Design review of a minibinder against a GNAT family N-acetyltransferase

The target is a GNAT family N-acetyltransferase from Hyphomicrobiales.

Target sequence: MRRDPLMHDMLMSIPKQTDNEAVQGWIERRRKETGGLFRVIASAETGAAVGFIQIGEVHHHNRIAHGGLAVSHHIQGKGLGRAAMSMIVQLGREELGLRKLMAEIRDDNFASIKLHLAAGYRIIGTMEQHFVDTKGDAHNVLLLERIL

Starting minibinder, 94 residues: MKDFKILVLDFDFENPTISVTVVKSDGGDFDYSRHTIDNEPLLRDIYVLYLAHIKNPLGFLTEEQLRELLKSNPDRESHIEFIRIIRELVEESQ

This is the structural model for those sequences.
């Protein structure tokens, strides 16, 4: 889950480390984003945060949104990714009433692509050179969707 | 597919609660159970712990970094209490 609008926003907009109130405000804004949601994923064994779910960029009339998820690959376990994908689909359908979720994934993020395809997403196109990383290198981004 | 469990957490500061959804699979569909931890000191302490994980804008911590963070967490008692509560919730969700 290296490239999606949610992950990119979190990486680019996270405040400096000196002020917990600023970081809290940043997380609260994401949590309260109109029509969206934000959730922390934690290990049931250790209670440690191992990822997050966000749904944002909500189009309220069409009930379509972008869903993003990040799960630490350091925690070892394909099941964590599958469970997180199941949860984002469930939250989108039941809590937000969405009809469709979109995802944007760098075309070299094979693990995320595989995870989304297994969760019933399909690739609908490639946005060439859509994401520019911190080194200035441009990357292709796949656009995926799943009807809920 | 092996059985597994994860937690999906929502931190509500207006109605001070940690909402915990236990997601589990036994190789088929996913089962979900929802729980609420109504403990404001715990909410604040665990939220601060998770802020530390999010402050790493380049990604999630390595296993070694995560272990170091847990060892040096000033709210270790709250972390231990949270783990205890979570284990009870997971057991009750069987």

All structures here are predicted, and each effect comes from comparing computed interfaces rather than from measurement.

The first variant combines Ile54Leu, in the binder's first helix, with Phe60Tyr, in the following loop. Ile54 has no consistent partner, while Phe60 rests against the target's Met7. The predicted verdict is beneficial, and this becomes the working design. Leu54 now meets the target's Val40, Ala49, Val50 and Gly51, and Tyr60 lies on the target helix bearing Val23, Trp26 and Ile27. Nearby binder residues gain nonpolar contacts, though Leu51 loses some. Broader hydrophobic coverage probably helps, but neither mutation can be credited alone.

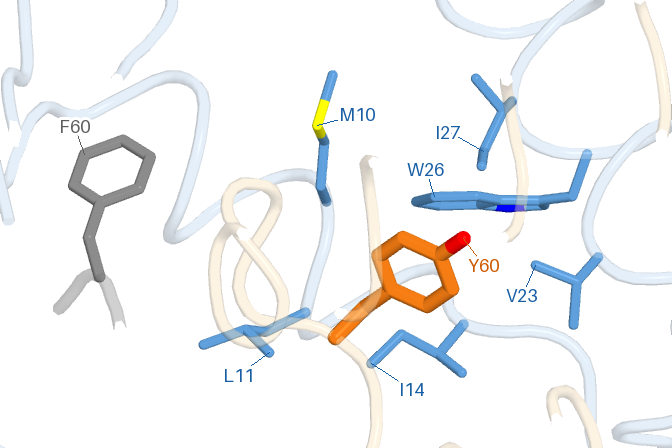
Phe60Tyr near the target's Val23, Trp26 and Ile27, with the old binder overlaid on the new pose, the old side chain gray, the new one orange and target residues blue. In every panel, a dashed line is a polar contact in that particular model; the text goes by what most predictions agree on, which may be fewer bonds.

Next come Leu9Phe and Tyr60Met. Leu9, in the binder's first strand, pairs its backbone with the target's Val40 and leans against that residue, while Tyr60 covers the target helix. This variant is predicted to bind far worse and is dropped. Phe9 keeps the backbone bond but packs against the target's Ala42, while Met60 finds no stable partner and its binder neighbors lose contacts. Release of the loop may explain the loss, though the bulkier strand residue could contribute.

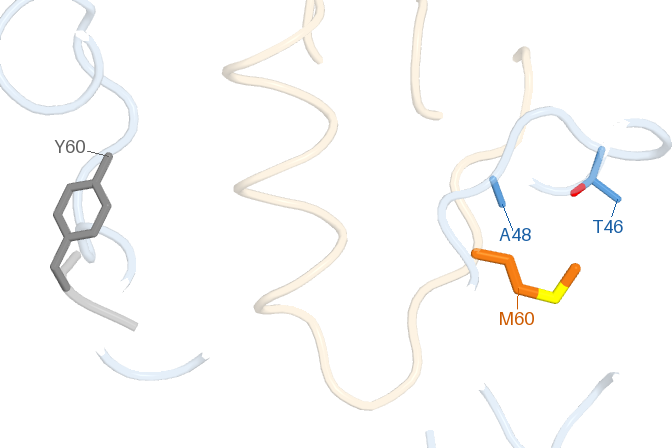
Tyr60Met near the target's Thr46 and Ala48, with the old binder overlaid on the new pose.

Ile6Trp is tried with Arg44Glu. Ile6, on the first strand, sits among the target's Ile41, Leu80 and Ala83, and Arg44, on the first helix, grazes the target's Gln24. One would expect this variant to bind much more weakly than the working design, which stands. The binder cannot be placed reliably, so there are no new contacts to interpret. An oversized ring and the charge reversal are both possible causes.

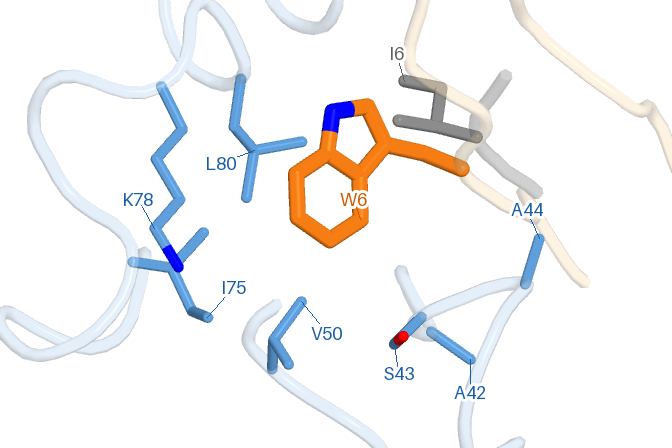
Ile6Trp with the target's Ser43, Val50, Ile75 and Leu80.

Leu54Ser and Leu69Glu replace two leucines with polar residues. Leu54 covers the target patch around Val40 and Ala49, and Leu69, in the second helix, touches the target's Asn20. Predicted binding deteriorates, and neither is kept. Both new side chains lack lasting contacts, the binder shifts, and its Pro57 and Leu58 leave the target's Phe52 and Phe38. Serine is probably too small and polar for that patch, although its effect cannot be separated from the glutamate's.

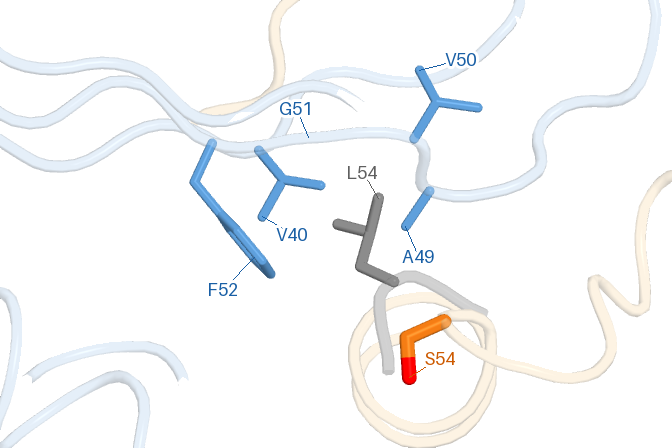
Leu54Ser beside the target's Val40, Ala49, Val50, Gly51 and Phe52.

Ile6Lys and Asp10Arg both alter the first strand. Ile6 occupies its nonpolar site, and Asp10 forms salt bridges with the target's Arg31 and Arg39. The computed verdict is strongly detrimental, and the pair is discarded. No dependable binding arrangement emerges. Plausibly, lysine brings a charge into greasy surroundings, while arginine is repelled by the very residues that attract aspartate.

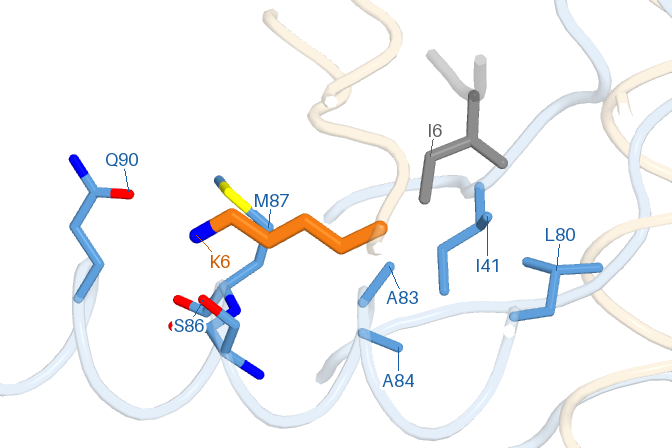
Ile6Lys overlaid on the earlier pose, near the target's Ile41, Leu80, Ala83 and Met87.

Another variant joins Phe4Gln with Tyr50Pro. Phe4, on the first strand, touches the target's Gly79 and Ala83. Tyr50, in the first helix, lies against the target's Val40, Ala42 and Ala49 and hydrogen-bonds to its Gly47 backbone. The upshot is weaker predicted binding, so the working design stays. In a shifted pose, Gln4 retains only the target's Gly79 and Pro50 merely brushes its Ala48. Losing both rings likely costs packing, and proline may also distort the helix.

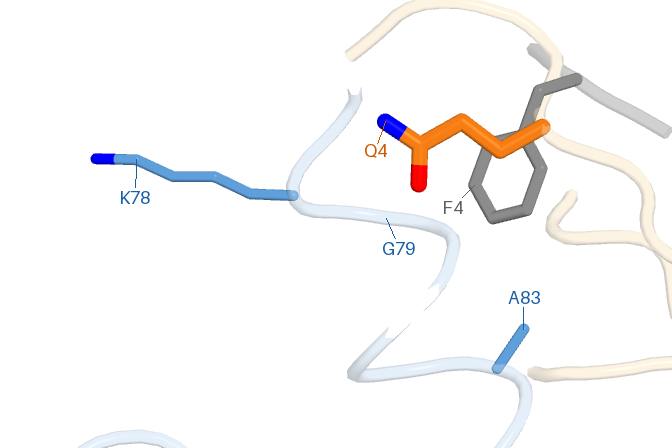
Phe4Gln beside the target's Lys78, Gly79 and Ala83.

Asp12Lys comes with Tyr50Ser. Asp12, on the first strand, has no regular partner in the working design, while Tyr50 has the contacts just described. Much weaker binding is expected, and the variant is set aside. Lys12 skims the target's Arg31, and Ser50 reaches only its Ala49. The binder moves, and Leu54 loses the target's Val40 and Ala49, as it does with proline at position 50. This suggests that Tyr50 helps seat the helix, though lysine near an arginine may also hurt.

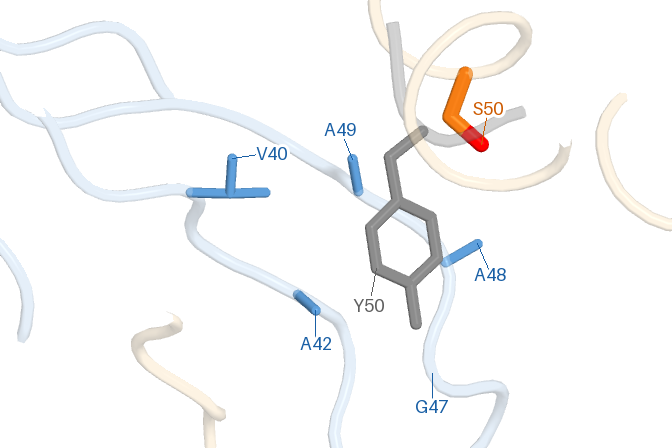
Tyr50Ser with the target's Val40, Ala42, Gly47 and Ala49.

Tyr32Gln and Tyr60Leu follow. Tyr32, on the third strand, hydrogen-bonds to the target's Ser86 and touches its Met87 and Gln90, while Tyr60 lies on the target's Val23, Trp26 and Ile27. Modelled binding remains comparable, and the working design is unchanged. Gln32 hydrogen-bonds to the target's Gln90, and Leu60 meets its Leu11, Trp26 and Ile27. Each replacement seems to offer similar interactions, so neither tyrosine appears indispensable.

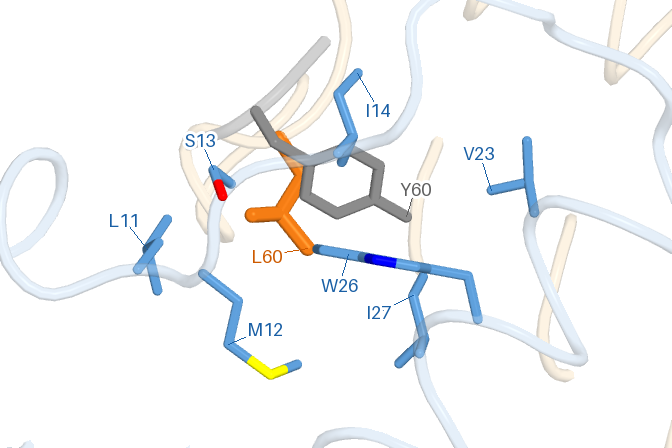
Tyr60Leu among the target's Leu11, Val23, Trp26 and Ile27.

Ser25Glu, on the second strand, is paired with Pro57Ala, late in the first helix. Ser25 makes no persistent contact, and Pro57 rests on the target's Phe52. The prediction is favorable, and both enter the working design. Glu25 forms a salt bridge with the target's Arg82, while Ala57 only grazes its Ala49 and Ser72. The pose adjusts, with the binder's Leu58 taking over the target's Phe52 and its Tyr50 and Leu54 leaving the target's Val40. The charge pair, a helix freed of proline, or both could be responsible.

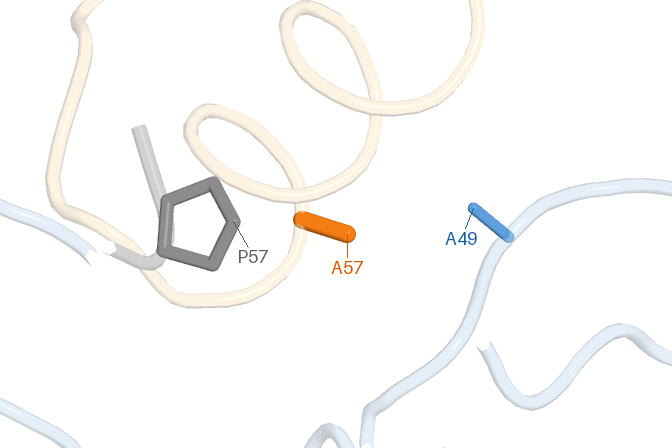
Pro57Ala near the target's Ala49, with the old binder overlaid on the new pose.

The next mutations are Leu54Val and Gly59Trp. Leu54 now lies against the target's Gly51 and Phe52, and the loop residue Gly59 lightly touches the target's Arg3. Here the modelled binding is far worse, and neither is retained. The binder repositions, with Val54 on the target's Ile27 and Trp59 on its Ile14, Thr18 and Val23. These new contacts evidently do not compensate, perhaps because valine has less reach and suits a helix poorly, or because the loop needs glycine's flexibility.

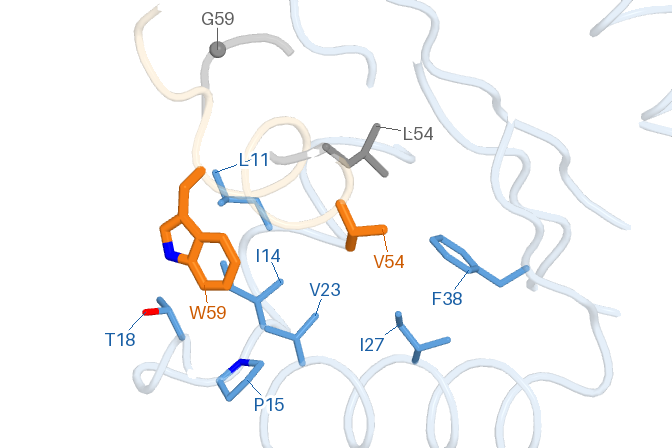
Leu54Val and Gly59Trp with the target's Ile14, Thr18, Val23 and Ile27.

Ile6Trp now appears alone. In the working design, Ile6 nestles among the target's Ile41, Leu80, Ala83 and Ala84. One would expect weaker binding from this variant, so isoleucine stays. Trp6 keeps the target's Leu80 but otherwise meets its Ser43, Val50 and Ile75, and the binder's Phe4 loses the target's Gly79. The cost belongs to this one mutation, probably because the indole is too large for the site isoleucine fills.

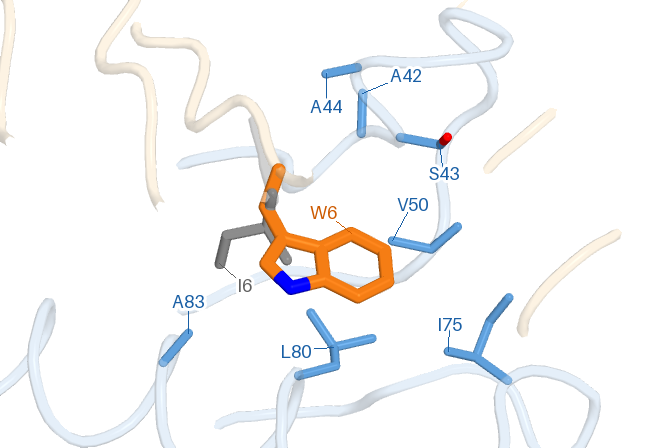
Ile6Trp near the target's Ser43, Val50, Ile75, Leu80 and Ala83.

Leu7Asp and Lys55Glu introduce two acids. Leu7, on the first strand, pairs its backbone with the target's Ala42 and lies along Ala42 to Ala44, while Lys55, on the first helix, touches the target's Ile14. Computed binding deteriorates sharply, and the variant is rejected. Its placement is too uncertain to read contacts from. Aspartate is a poor strand former and may undermine the pairing, but the charge reversal at position 55 cannot be excluded.

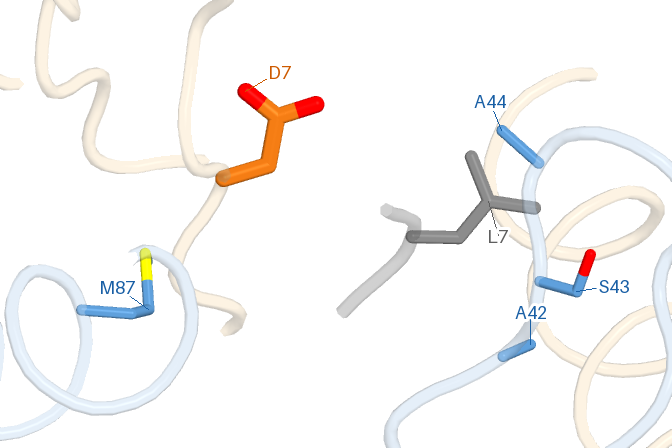
Leu7Asp overlaid on the earlier pose, beside the target's Ala42, Ser43 and Ala44.

Phe11Leu and Thr21Tyr change the first and second strands, where Phe11 contacts the target's Val40 and Thr21 its Met87. The pair is predicted to be highly detrimental and is not carried forward. Leu11 gives up that packing and makes a backbone hydrogen bond to the target's Arg31, while Tyr21 still touches Met87 on the target. Lost aromatic packing or crowding may matter, but these modest contact changes do not explain so large a drop.

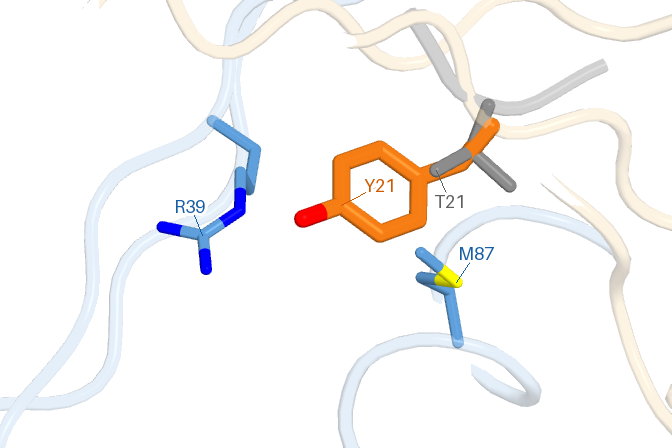
Thr21Tyr with the target's Arg39 and Met87.

Leu9Pro is combined with Leu58Val. Leu9 pairs with the target's Val40, and Leu58, ending the first helix, leans on the target's Phe52. The result is far poorer predicted binding, and both leucines stay. No trustworthy pose is found. Proline lacks the amide hydrogen used in strand pairing, which makes it the likelier culprit, although the shorter valine is not tested separately.

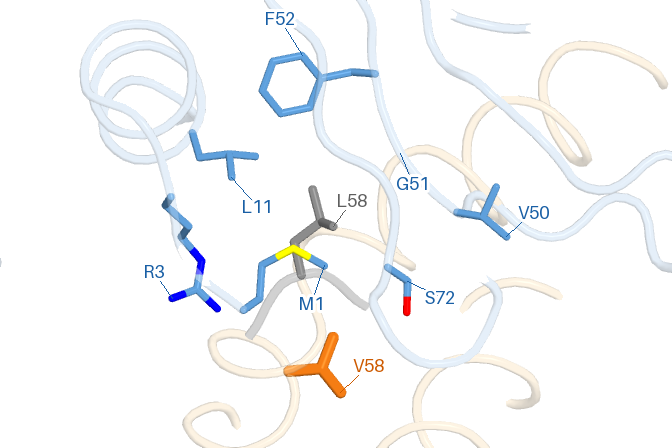
Leu58Val overlaid on the earlier pose, near the target's Arg3, Leu11, Phe52 and Ser72.

Ile6Tyr is a single mutation of the residue lodged among the target's Ile41, Leu80, Ala83 and Ala84. It is expected to bind more weakly than the working design and is not adopted. Tyr6 keeps most of those partners, adds the target's Met87 and hydrogen-bonds to its Lys78 backbone. However, the binder's Phe4, Thr21 and Phe30 all lose contacts. As with tryptophan, a large ring seems to fit only at its neighbors' expense.

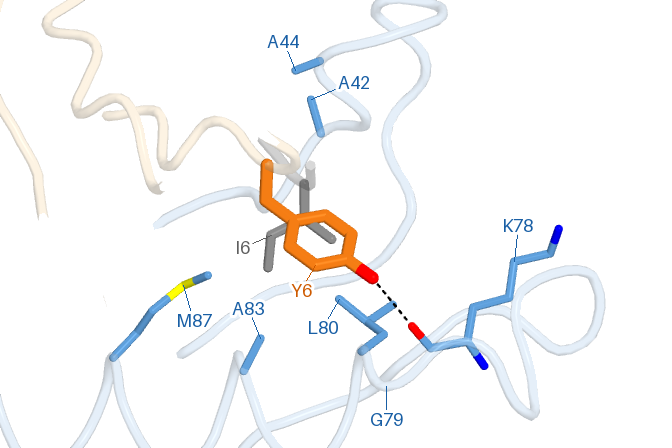
Ile6Tyr among the target's Lys78, Leu80, Ala83 and Met87.

Leu7Val is tried with Glu14Ile. Leu7 runs along the target's Ala42 to Ala44, and Glu14, in a loop, has no settled partner at this stage. Predicted binding falls steeply, leaving the working design in place. The complex is too uncertain for contacts to explain why. Valine normally suits strands, so leucine's reach may matter, or the loop may tolerate isoleucine poorly.

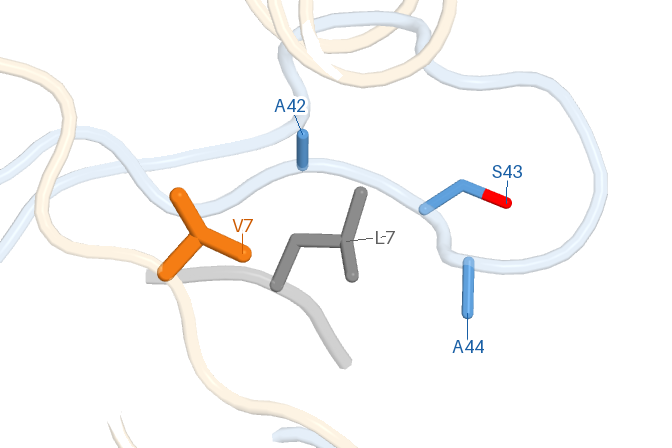
Leu7Val overlaid on the earlier pose, alongside the target's Ala42, Ser43 and Ala44.

Tyr47His changes a residue of the first helix that only brushes the target's Val23 and Ile27. The computed verdict is beneficial, and the mutation is kept. His47 hydrogen-bonds to the backbone of the target's Asn20 and fits against its Asn20, Val23, Gln24 and Ile27, while the binder's Ile86 gains the target's Gly47. The smaller ring probably sits more snugly on this helix while still supplying a polar group.

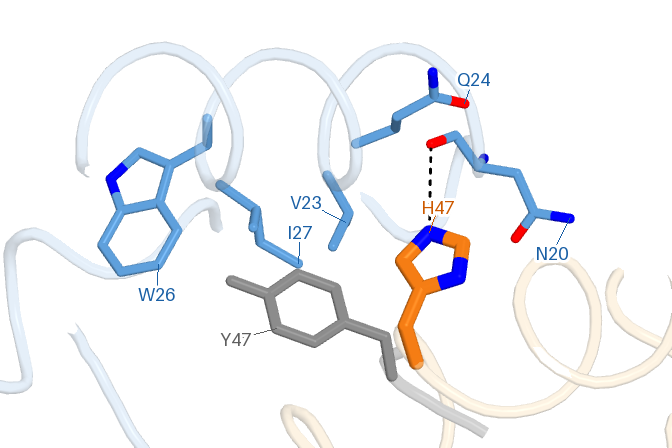
Tyr47His against the target's Asn20, Val23, Gln24 and Ile27.

The best design overall carries Ser25Glu, Tyr47His, Ile54Leu, Pro57Ala and Phe60Tyr. It is predicted to bind far better than the starting design, and its interface is modelled with confidence.

Final sequence: MKDFKILVLDFDFENPTISVTVVKEDGGDFDYSRHTIDNEPLLRDIHVLYLAHLKNALGYLTEEQLRELLKSNPDRESHIEFIRIIRELVEESQ

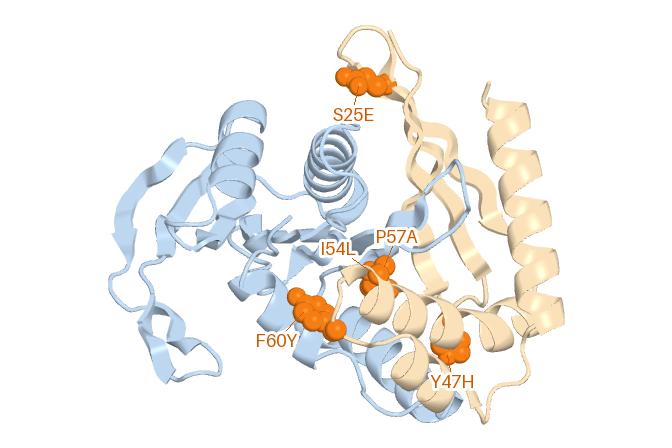
The whole final complex, with the target pale blue, the binder pale orange and side chains that differ from the start as orange spheres.

The predictions favor a binder whose first strand pairs with the target's Ala42 and Val40 through Leu7 and Leu9. Around that pairing, they favor a compact aliphatic residue at binder position 6, where isoleucine beats both tryptophan and tyrosine, with Phe4 and Phe11 adding nonpolar packing. Acids suit the target's arginines: in the final model, Asp10 meets the target's Arg31 and Arg39, Asp12 its Arg31, and Glu25 its Arg82.

On the binder's first helix, the predictions favor histidine at 47, the only gain isolated to one mutation. Paired mutations support tyrosine at 50, alanine at 57, and leucines at 54 and 58, which end up against the target's Leu11 and Phe52. Binder position 60 appears to accept tyrosine or leucine, and its partners vary, with Tyr60 finally lying on the target's Arg3, His8 and Leu11. Position 32 appears to accept tyrosine or glutamine, both able to hydrogen-bond.

The predictions argue most directly against large rings at binder position 6. With less certainty about individual mutations, they also disfavor proline in the pairing strand or the middle of the first helix, charges at the strand's nonpolar positions, positive residues facing the target's arginines, and smaller side chains at positions 7, 11, 50, 54 and 58.